The target is a gammaproteobacterial nucleoside diphosphate kinase regulator: MNLEPEIFICETDYDQLNSFLSRQASNQDIHLLMAELDRAEIIPTNEMPDNVVRMYSEVTFTVSTTGKTFSAQLVYPNEVSSRDTISILSPVGSALLGLSVGQSIEWPLSIDRRTLVKIENVNNSHIDK

The starting binder is a nanobody, numbered sequentially: QVQLVESGGGLVQAGGSLRLSCAASGFTDDIVYVHWYRQAPGKEREWVAAILIIFGVKHYADSVKGRFTISRDNAKNTVYLQMNSLKPEDTAVYYCNVRVALDDGGTEDYWGQGTQVTVSS

Structure prediction before any mutation:
């Protein structure tokens, strides 16, 4: 993943993610998420901006090649469901954590084609502060 | 004009395999999610698996995790459900659900007619 933007992770998520990862220490593929956690700026949870992707954020995306939007919630792997969710262990899930509204990620559509996926909105109103 | 065609169902012995297909045609809006659901006689419809098309993210219900694999054919707007190690409890009508993104930011769901899977012991 080519994730260059600054990322911020609140202390609550950092602690919970590290606890989760410690239980995954077997041969699970956790390297992308660990790399994101290693480079993140950790801030107090009560200082976390409302427009930053957290665990359980509902994130609305705009795909640059189509102009269409869709939403998904960032969750732990055991919480994926028929609701529109993205697991934190997926490559896109790991890339989203700590990004802000207005930032984009570059995503491969095929070997030769890429798109930008812009974070259009982040809804954190249902998450404990 | 919009069509969803499920196929690949049938009768199979326990421990066997089947591959279901969901072929989508006539869609002018972007497909965002494809879900598989199933419904056994006298029971509520149950979610089985999903794929978020643009990112390739795949999700599975606990009851099928490790046995079923969802995948797509990029060239044909077709999503597959590979079902391995089938159990009698997997007997159901399997439905494809396609969720599209609309221009106004909403979504809309389309359902196929279903395909019967019967697993005998």
């Amino acid at each position: 993943m080519n994730l260059e933007p600054e990322i911020f992770i609140c202390e609550t998520d950092y602690d919970q993610l590290n606890s989760f990862l410690s239980r995954q220490a077997s041969n699970q593929d956790i390297h992308l998420l660990m790399a994101e956690l290693d480079r993140a700026e950790i801030i107090p949870t009560n200082e976390m901006p409302d427009n930053v992707v957290r665990m359980y954020s509902e994130v609305t995306f705009t795909v640059s090649t189509t102009g269409k939007t869709f939403s998904a919630q960032l969750v732990y792997p055991n919480e994926v469901s028929s609701r529109d969710t993205i697991s934190i262990l997926s490559p896109v899930g790991s890339a989203l954590l700590g990004l802000s509204v207005g930032q984009s990620i570059e995503w491969p559509l095929s070997i030769d084609r890429r798109t930008l996926v812009k974070i259009e909105n982040v809804n954190n109103s249902h998450i404990d502060k | 004009q919009v069509q969803l065609v499920e196929s690949g169902g049938g009768l199979v012995q326990a421990g066997g395999s089947l591959r279901l297909s969901c072929a989508a045609s006539g869609f002018t809006d972007d497909i965002v999610y494809v879900h598989w659901y199933r419904q056994a006689p006298g029971k509520e419809r149950e979610w089985v698996a999903a794929i978020l098309i643009i990112f390739g993210v795949k999700h599975y219900a606990d009851s099928v995790k490790g046995r079923f694999t969802i995948s797509r054919d990029n060239a044909k707007n077709t999503v597959y459900l590979q079902m391995n190690s089938l159990k009698p409890e997997d007997t159901a009508v399997y439905y494809c659900n396609v969720r599209v993104a609309l221009d106004d930011g909403g979504t809309e769901d389309y359902w196929g007619q279903g395909t019967q899977v019967t697993v005998s012991s």

The target's site spans strands bearing Val63, Phe70, Ile86 and Trp107, helical Val92, and a loop from Val80 to Asp84. All structures and binding changes here are computed, not measured. Each step edits the binder's parent sequence, the best design so far.

## Step 1

What follows from arginine in place of Phe55 (CDR2) and histidine in place of Arg99 (CDR3)?

Predicted affinity is lower, with no reliable pose. In the parent, Phe55 sits among the target's Phe70, Ile86, Val92, Trp107 and Val117, a greasy setting for a charge, while Arg99 forms a salt bridge with target Asp84. Either loss could matter.

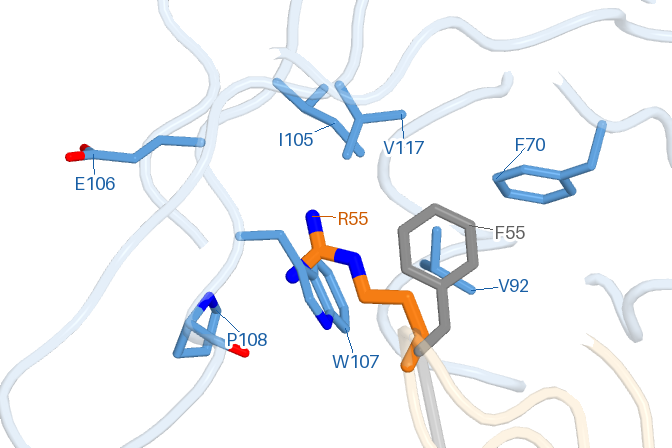
Arginine in place of Phe55, overlaid on the parent's pose near Phe70 and Trp107 (old side chain gray, new orange, target blue). Each close-up shows one of several predicted models, with close polar atoms joined by dashes; the description keeps to bonds found in a majority of the models.

## Step 2

How does phenylalanine in place of Tyr33 (CDR1) fare, with serine in place of Asp109 (CDR3)?

Predicted affinity is much higher, and both edits carry forward. Position 33 loses its hydrogen bond to target Thr85's backbone but keeps Asp84 and gains Ala72, perhaps fitting better without the hydroxyl. Binder Arg99 adds a hydrogen bond to target Ser82's backbone. Neither residue at 109 makes lasting contact.

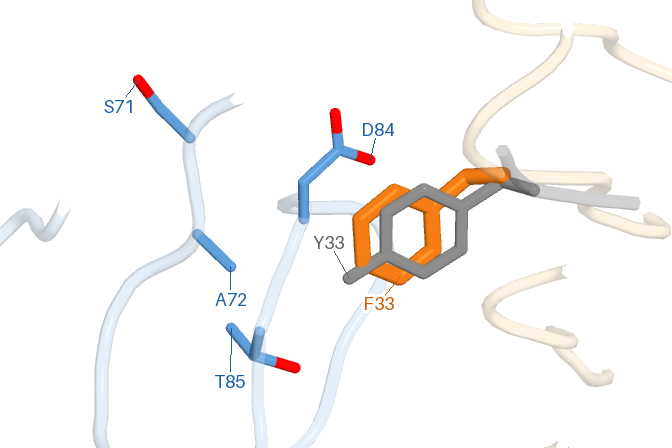
Phenylalanine in place of Tyr33, near Ala72, Asp84 and Thr85.

## Step 3

What about glutamate in place of Asp30 (CDR1) and arginine in place of Gly105 (CDR3)?

Predicted affinity is essentially unchanged, so the parent stays. Position 30 trades contact with target Lys68 for a hydrogen bond to Thr66, and position 105 only grazes the target either way.

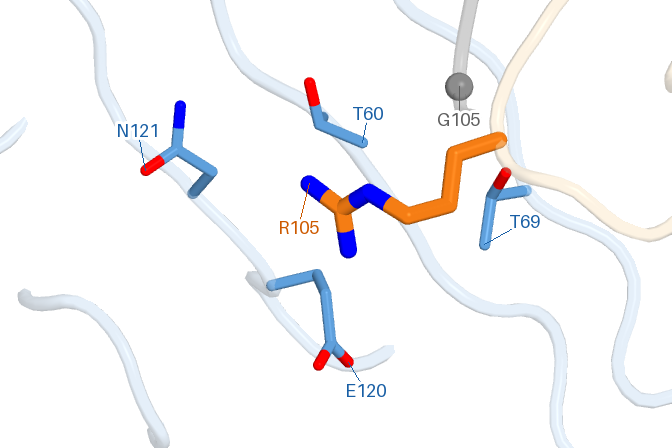
Arginine in place of Gly105, near Thr69, Glu120 and Asn121.

## Step 4

What comes of leucine in place of Phe33 and threonine in place of Val57 (CDR2)?

This is a far poorer predicted binder, without a dependable pose. Leucine may not replace the flat ring against target Ala72 and Asp84, and threonine adds polarity where valine meets target Ser90.

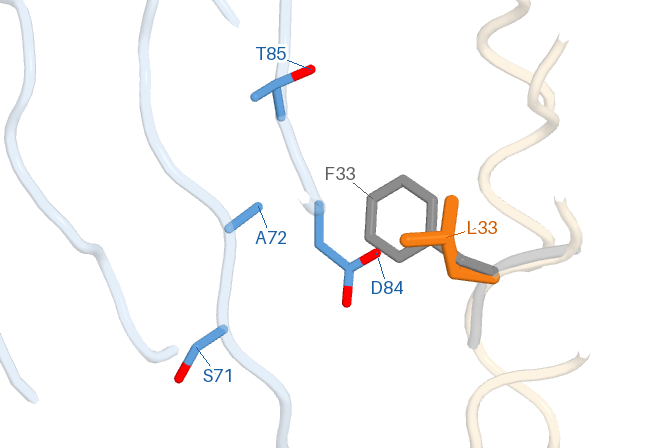
Leucine in place of Phe33, overlaid on the parent's pose near Ala72 and Asp84.

## Step 5

How do isoleucine in place of Thr28 (CDR1) and serine in place of His59 (CDR2) compare?

They give a better predicted binder, the new parent. Of histidine's target partners, serine keeps only Val80, losing Ile86 and backbone hydrogen bonds to Thr85 and Ser87. Position 28 has no persistent partner before or after, so the contacts leave the gain unexplained.

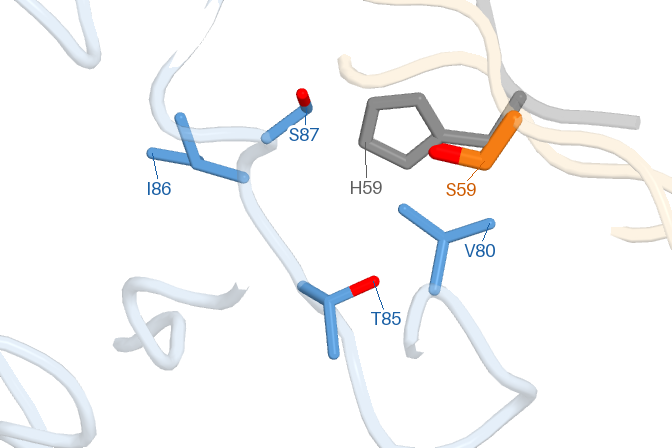
Serine in place of His59, near Val80, Thr85 and Ser87.

## Step 6

What happens with tyrosine in place of Phe33 and tryptophan in place of Leu102 (CDR3)?

Predicted affinity is lower. Tyrosine keeps target Asp84 but loses Ala72, while position 102 stays marginal, near target Thr69. With step 2, this suggests a preference for phenylalanine, though neither step isolates it.

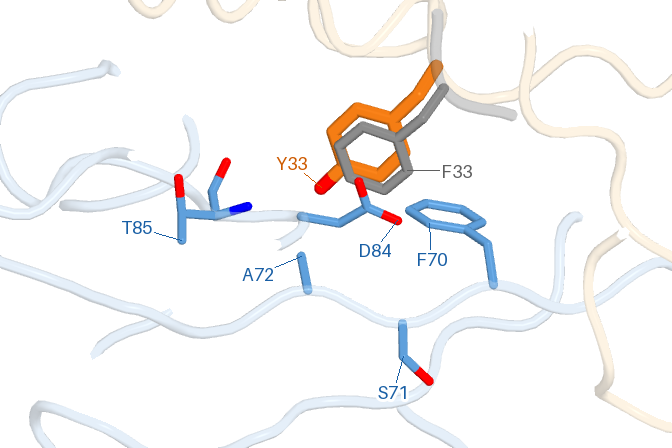
Tyrosine in place of Phe33, near Ala72 and Asp84.

## Step 7

Where do isoleucine in place of Phe55 and alanine in place of Gly105 lead?

Predicted affinity is much lower, and the pose is uncertain. Isoleucine is hydrophobic but may underfill the space between target Phe70 and Trp107. Gly105 only brushes target Thr69, and its position tolerated arginine, making 55 the likelier cause.

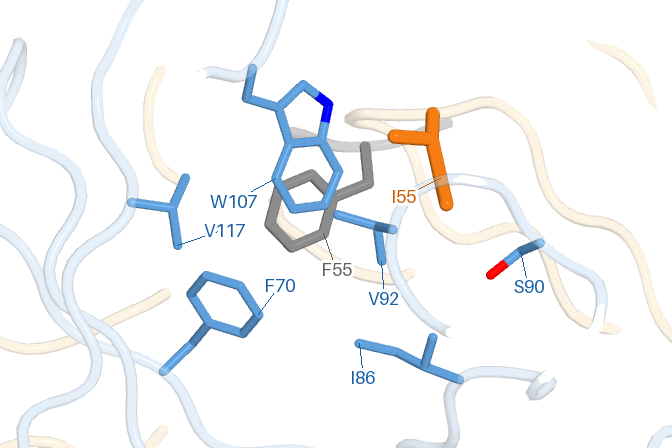
Isoleucine in place of Phe55, near Phe70 and Trp107.

## Step 8

And tyrosine in place of Phe33, with valine in place of Phe55?

The result is a much poorer predicted binder with no trustworthy placement. Tyr33 allowed a pose earlier, so suspicion falls on valine, probably too short to span the target's pocket from Phe70 to Val117.

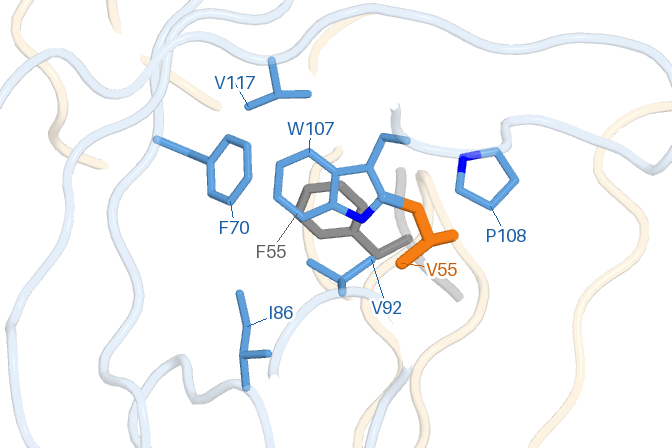
Valine in place of Phe55, near Phe70, Trp107 and Val117.

## Step 9

What is the effect of serine in place of Ile54 (CDR2) and glutamine in place of Phe55?

Predicted affinity is far lower, with no convincing pose. The parent's Ile54 rests against target Val63, Phe70 and Leu109, beside Phe55's pocket. Two polar side chains presumably suit this oily surface badly.

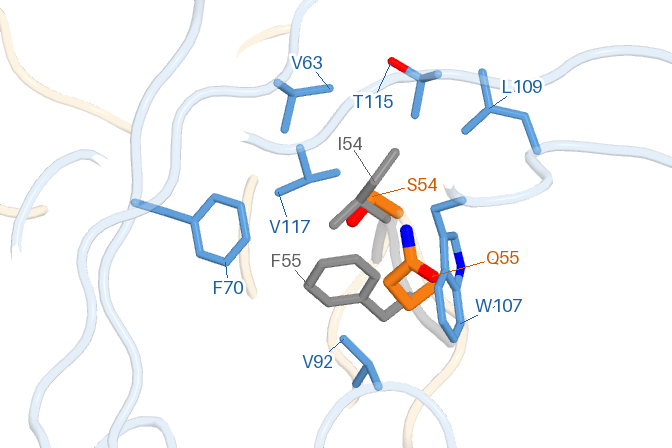
Serine and glutamine in place of Ile54 and Phe55, overlaid on the parent's pose near Val63, Phe70 and Trp107.

## Step 10

How does the binder respond to tyrosine in place of both Phe55 and Ser59?

It becomes a far poorer predicted binder, its placement unresolved. Tyr55 retains a ring but might bury an unpaired hydroxyl among the target's hydrophobic residues. Tyr59 could also crowd target Val80.

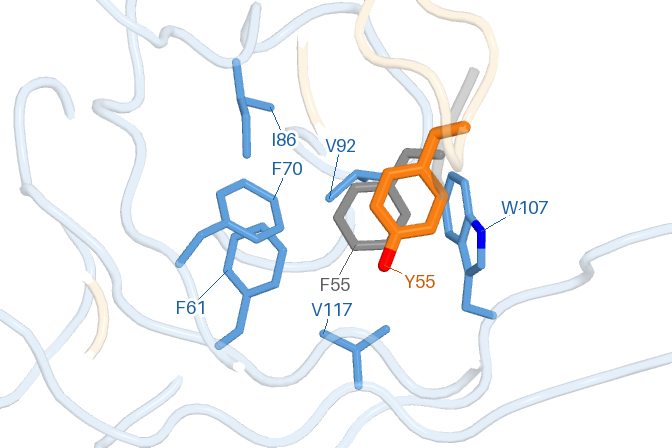
Tyrosine in place of Phe55, near Phe70, Val92 and Trp107.

## Step 11

What do phenylalanine in place of Asp29 (CDR1) and proline in place of Ala101 (CDR3) bring?

Predicted affinity is higher, and this becomes the parent. Position 29 has no steady partner in either form, and 101 still only skims target Thr69. Elsewhere, binder Ile31 gains target Lys68 and Phe70, binder Val32 leaves Phe70, and binder Phe33 gains Thr85. The benefit may come indirectly, through loop shape.

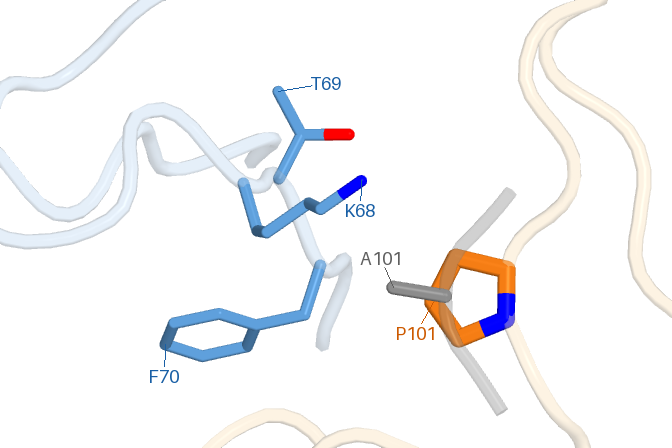
Proline in place of Ala101, near Lys68, Thr69 and Phe70.

## Step 12

How do valine in place of Ile54 and threonine in place of Val57 perform?

They make a poorer predicted binder. Val54 keeps target Phe70 but loses Val63, Leu109 and a backbone hydrogen bond to Trp107. Val57 lay against target Ile86 and Ser90, whereas threonine only grazes Ser90 and Val92. Looser packing probably outweighs binder Ile28's new contact with target Thr66.

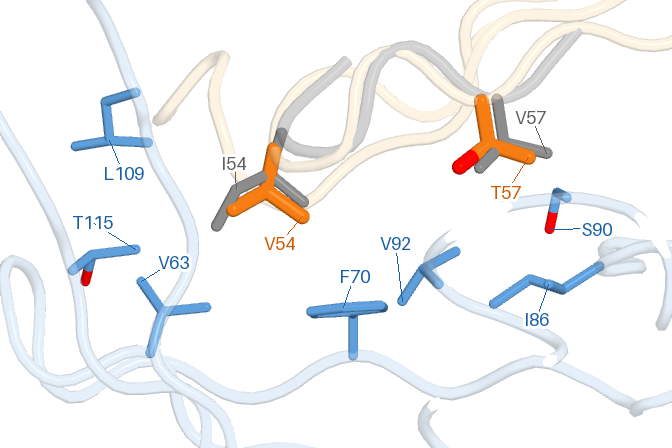
Valine and threonine in place of Ile54 and Val57, near Val63, Phe70 and Ser90.

## Step 13

What results from alanine in place of Val57 and glycine in place of Arg99?

Predicted affinity is much lower, and no pose is credible. Alanine offers target Ile86 less surface, and glycine cannot replace arginine's bonds to target Asp84 and Ser82. Their separate costs are unknown.

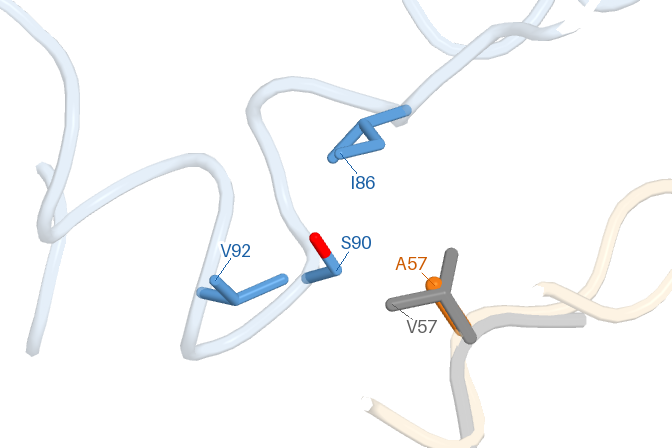
Alanine in place of Val57, overlaid on the parent's pose near Ile86 and Ser90.

## Step 14

What about leucine in place of Ile28 and serine in place of Ile54?

This is a much poorer predicted binder. Position 28 brushes target Lys68 as before, but Ser54 gives up isoleucine's hold on target Val63, Phe70 and Trp107, only skimming Pro108 and Leu109. That likely explains the drop, although binder Ile31 picks up Val63.

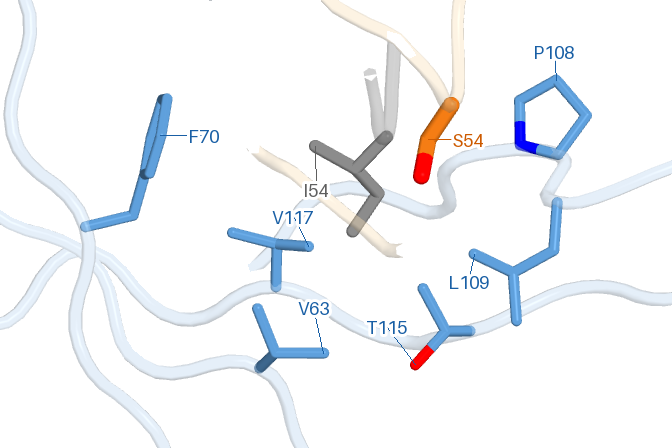
Serine in place of Ile54, near Val63, Phe70 and Leu109.

## Step 15

What follows from leucine in place of Phe33 and serine in place of Leu52 (CDR2)?

Predicted affinity is far lower, with the pose in doubt. The edits remove the ring lying against target Ala72, Asp84 and Thr85 and the hydrophobic cover over target Phe70 and Ile86. Both may contribute.

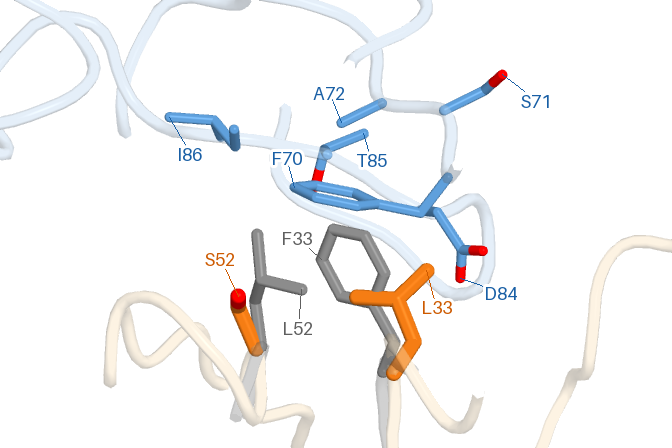
Leucine and serine in place of Phe33 and Leu52, overlaid on the parent's pose near Ala72, Phe70 and Ile86.

## What the target wants

The best design, a far better predicted binder than the start with a confidently modelled interface, combines steps 2, 5 and 11: QVQLVESGGGLVQAGGSLRLSCAASGFIFDIVFVHWYRQAPGKEREWVAAILIIFGVKSYADSVKGRFTISRDNAKNTVYLQMNSLKPEDTAVYYCNVRVPLDDGGTESYWGQGTQVTVSS

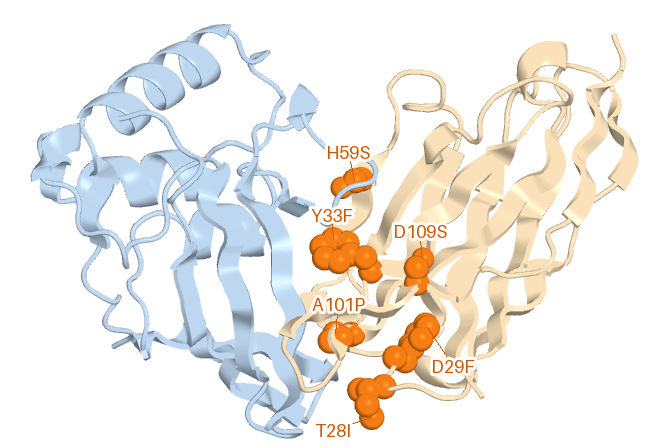
The final complex, target pale blue and binder pale orange, with changed side chains as orange spheres.

The predictions favor a hydrophobic CDR2 over the target's Phe70 patch: Leu52, full-length Ile54, Val57, and Phe55 reaching Val92, Trp107 and Val117. Nearby, they favor binder Phe33 against target Ala72, Arg99 pairing with target Asp84, and a small Ser59 by target Val80. Binder Ile31 covers target Lys68 and Phe70, while His35, Tyr37 and Trp47 meet the target's Ser82 loop.

The predictions argue against shrinking or adding polarity at binder positions 52, 54 and 57, or replacing Phe33, Phe55 or Arg99. Because the edits came in pairs, each preference remains an inference.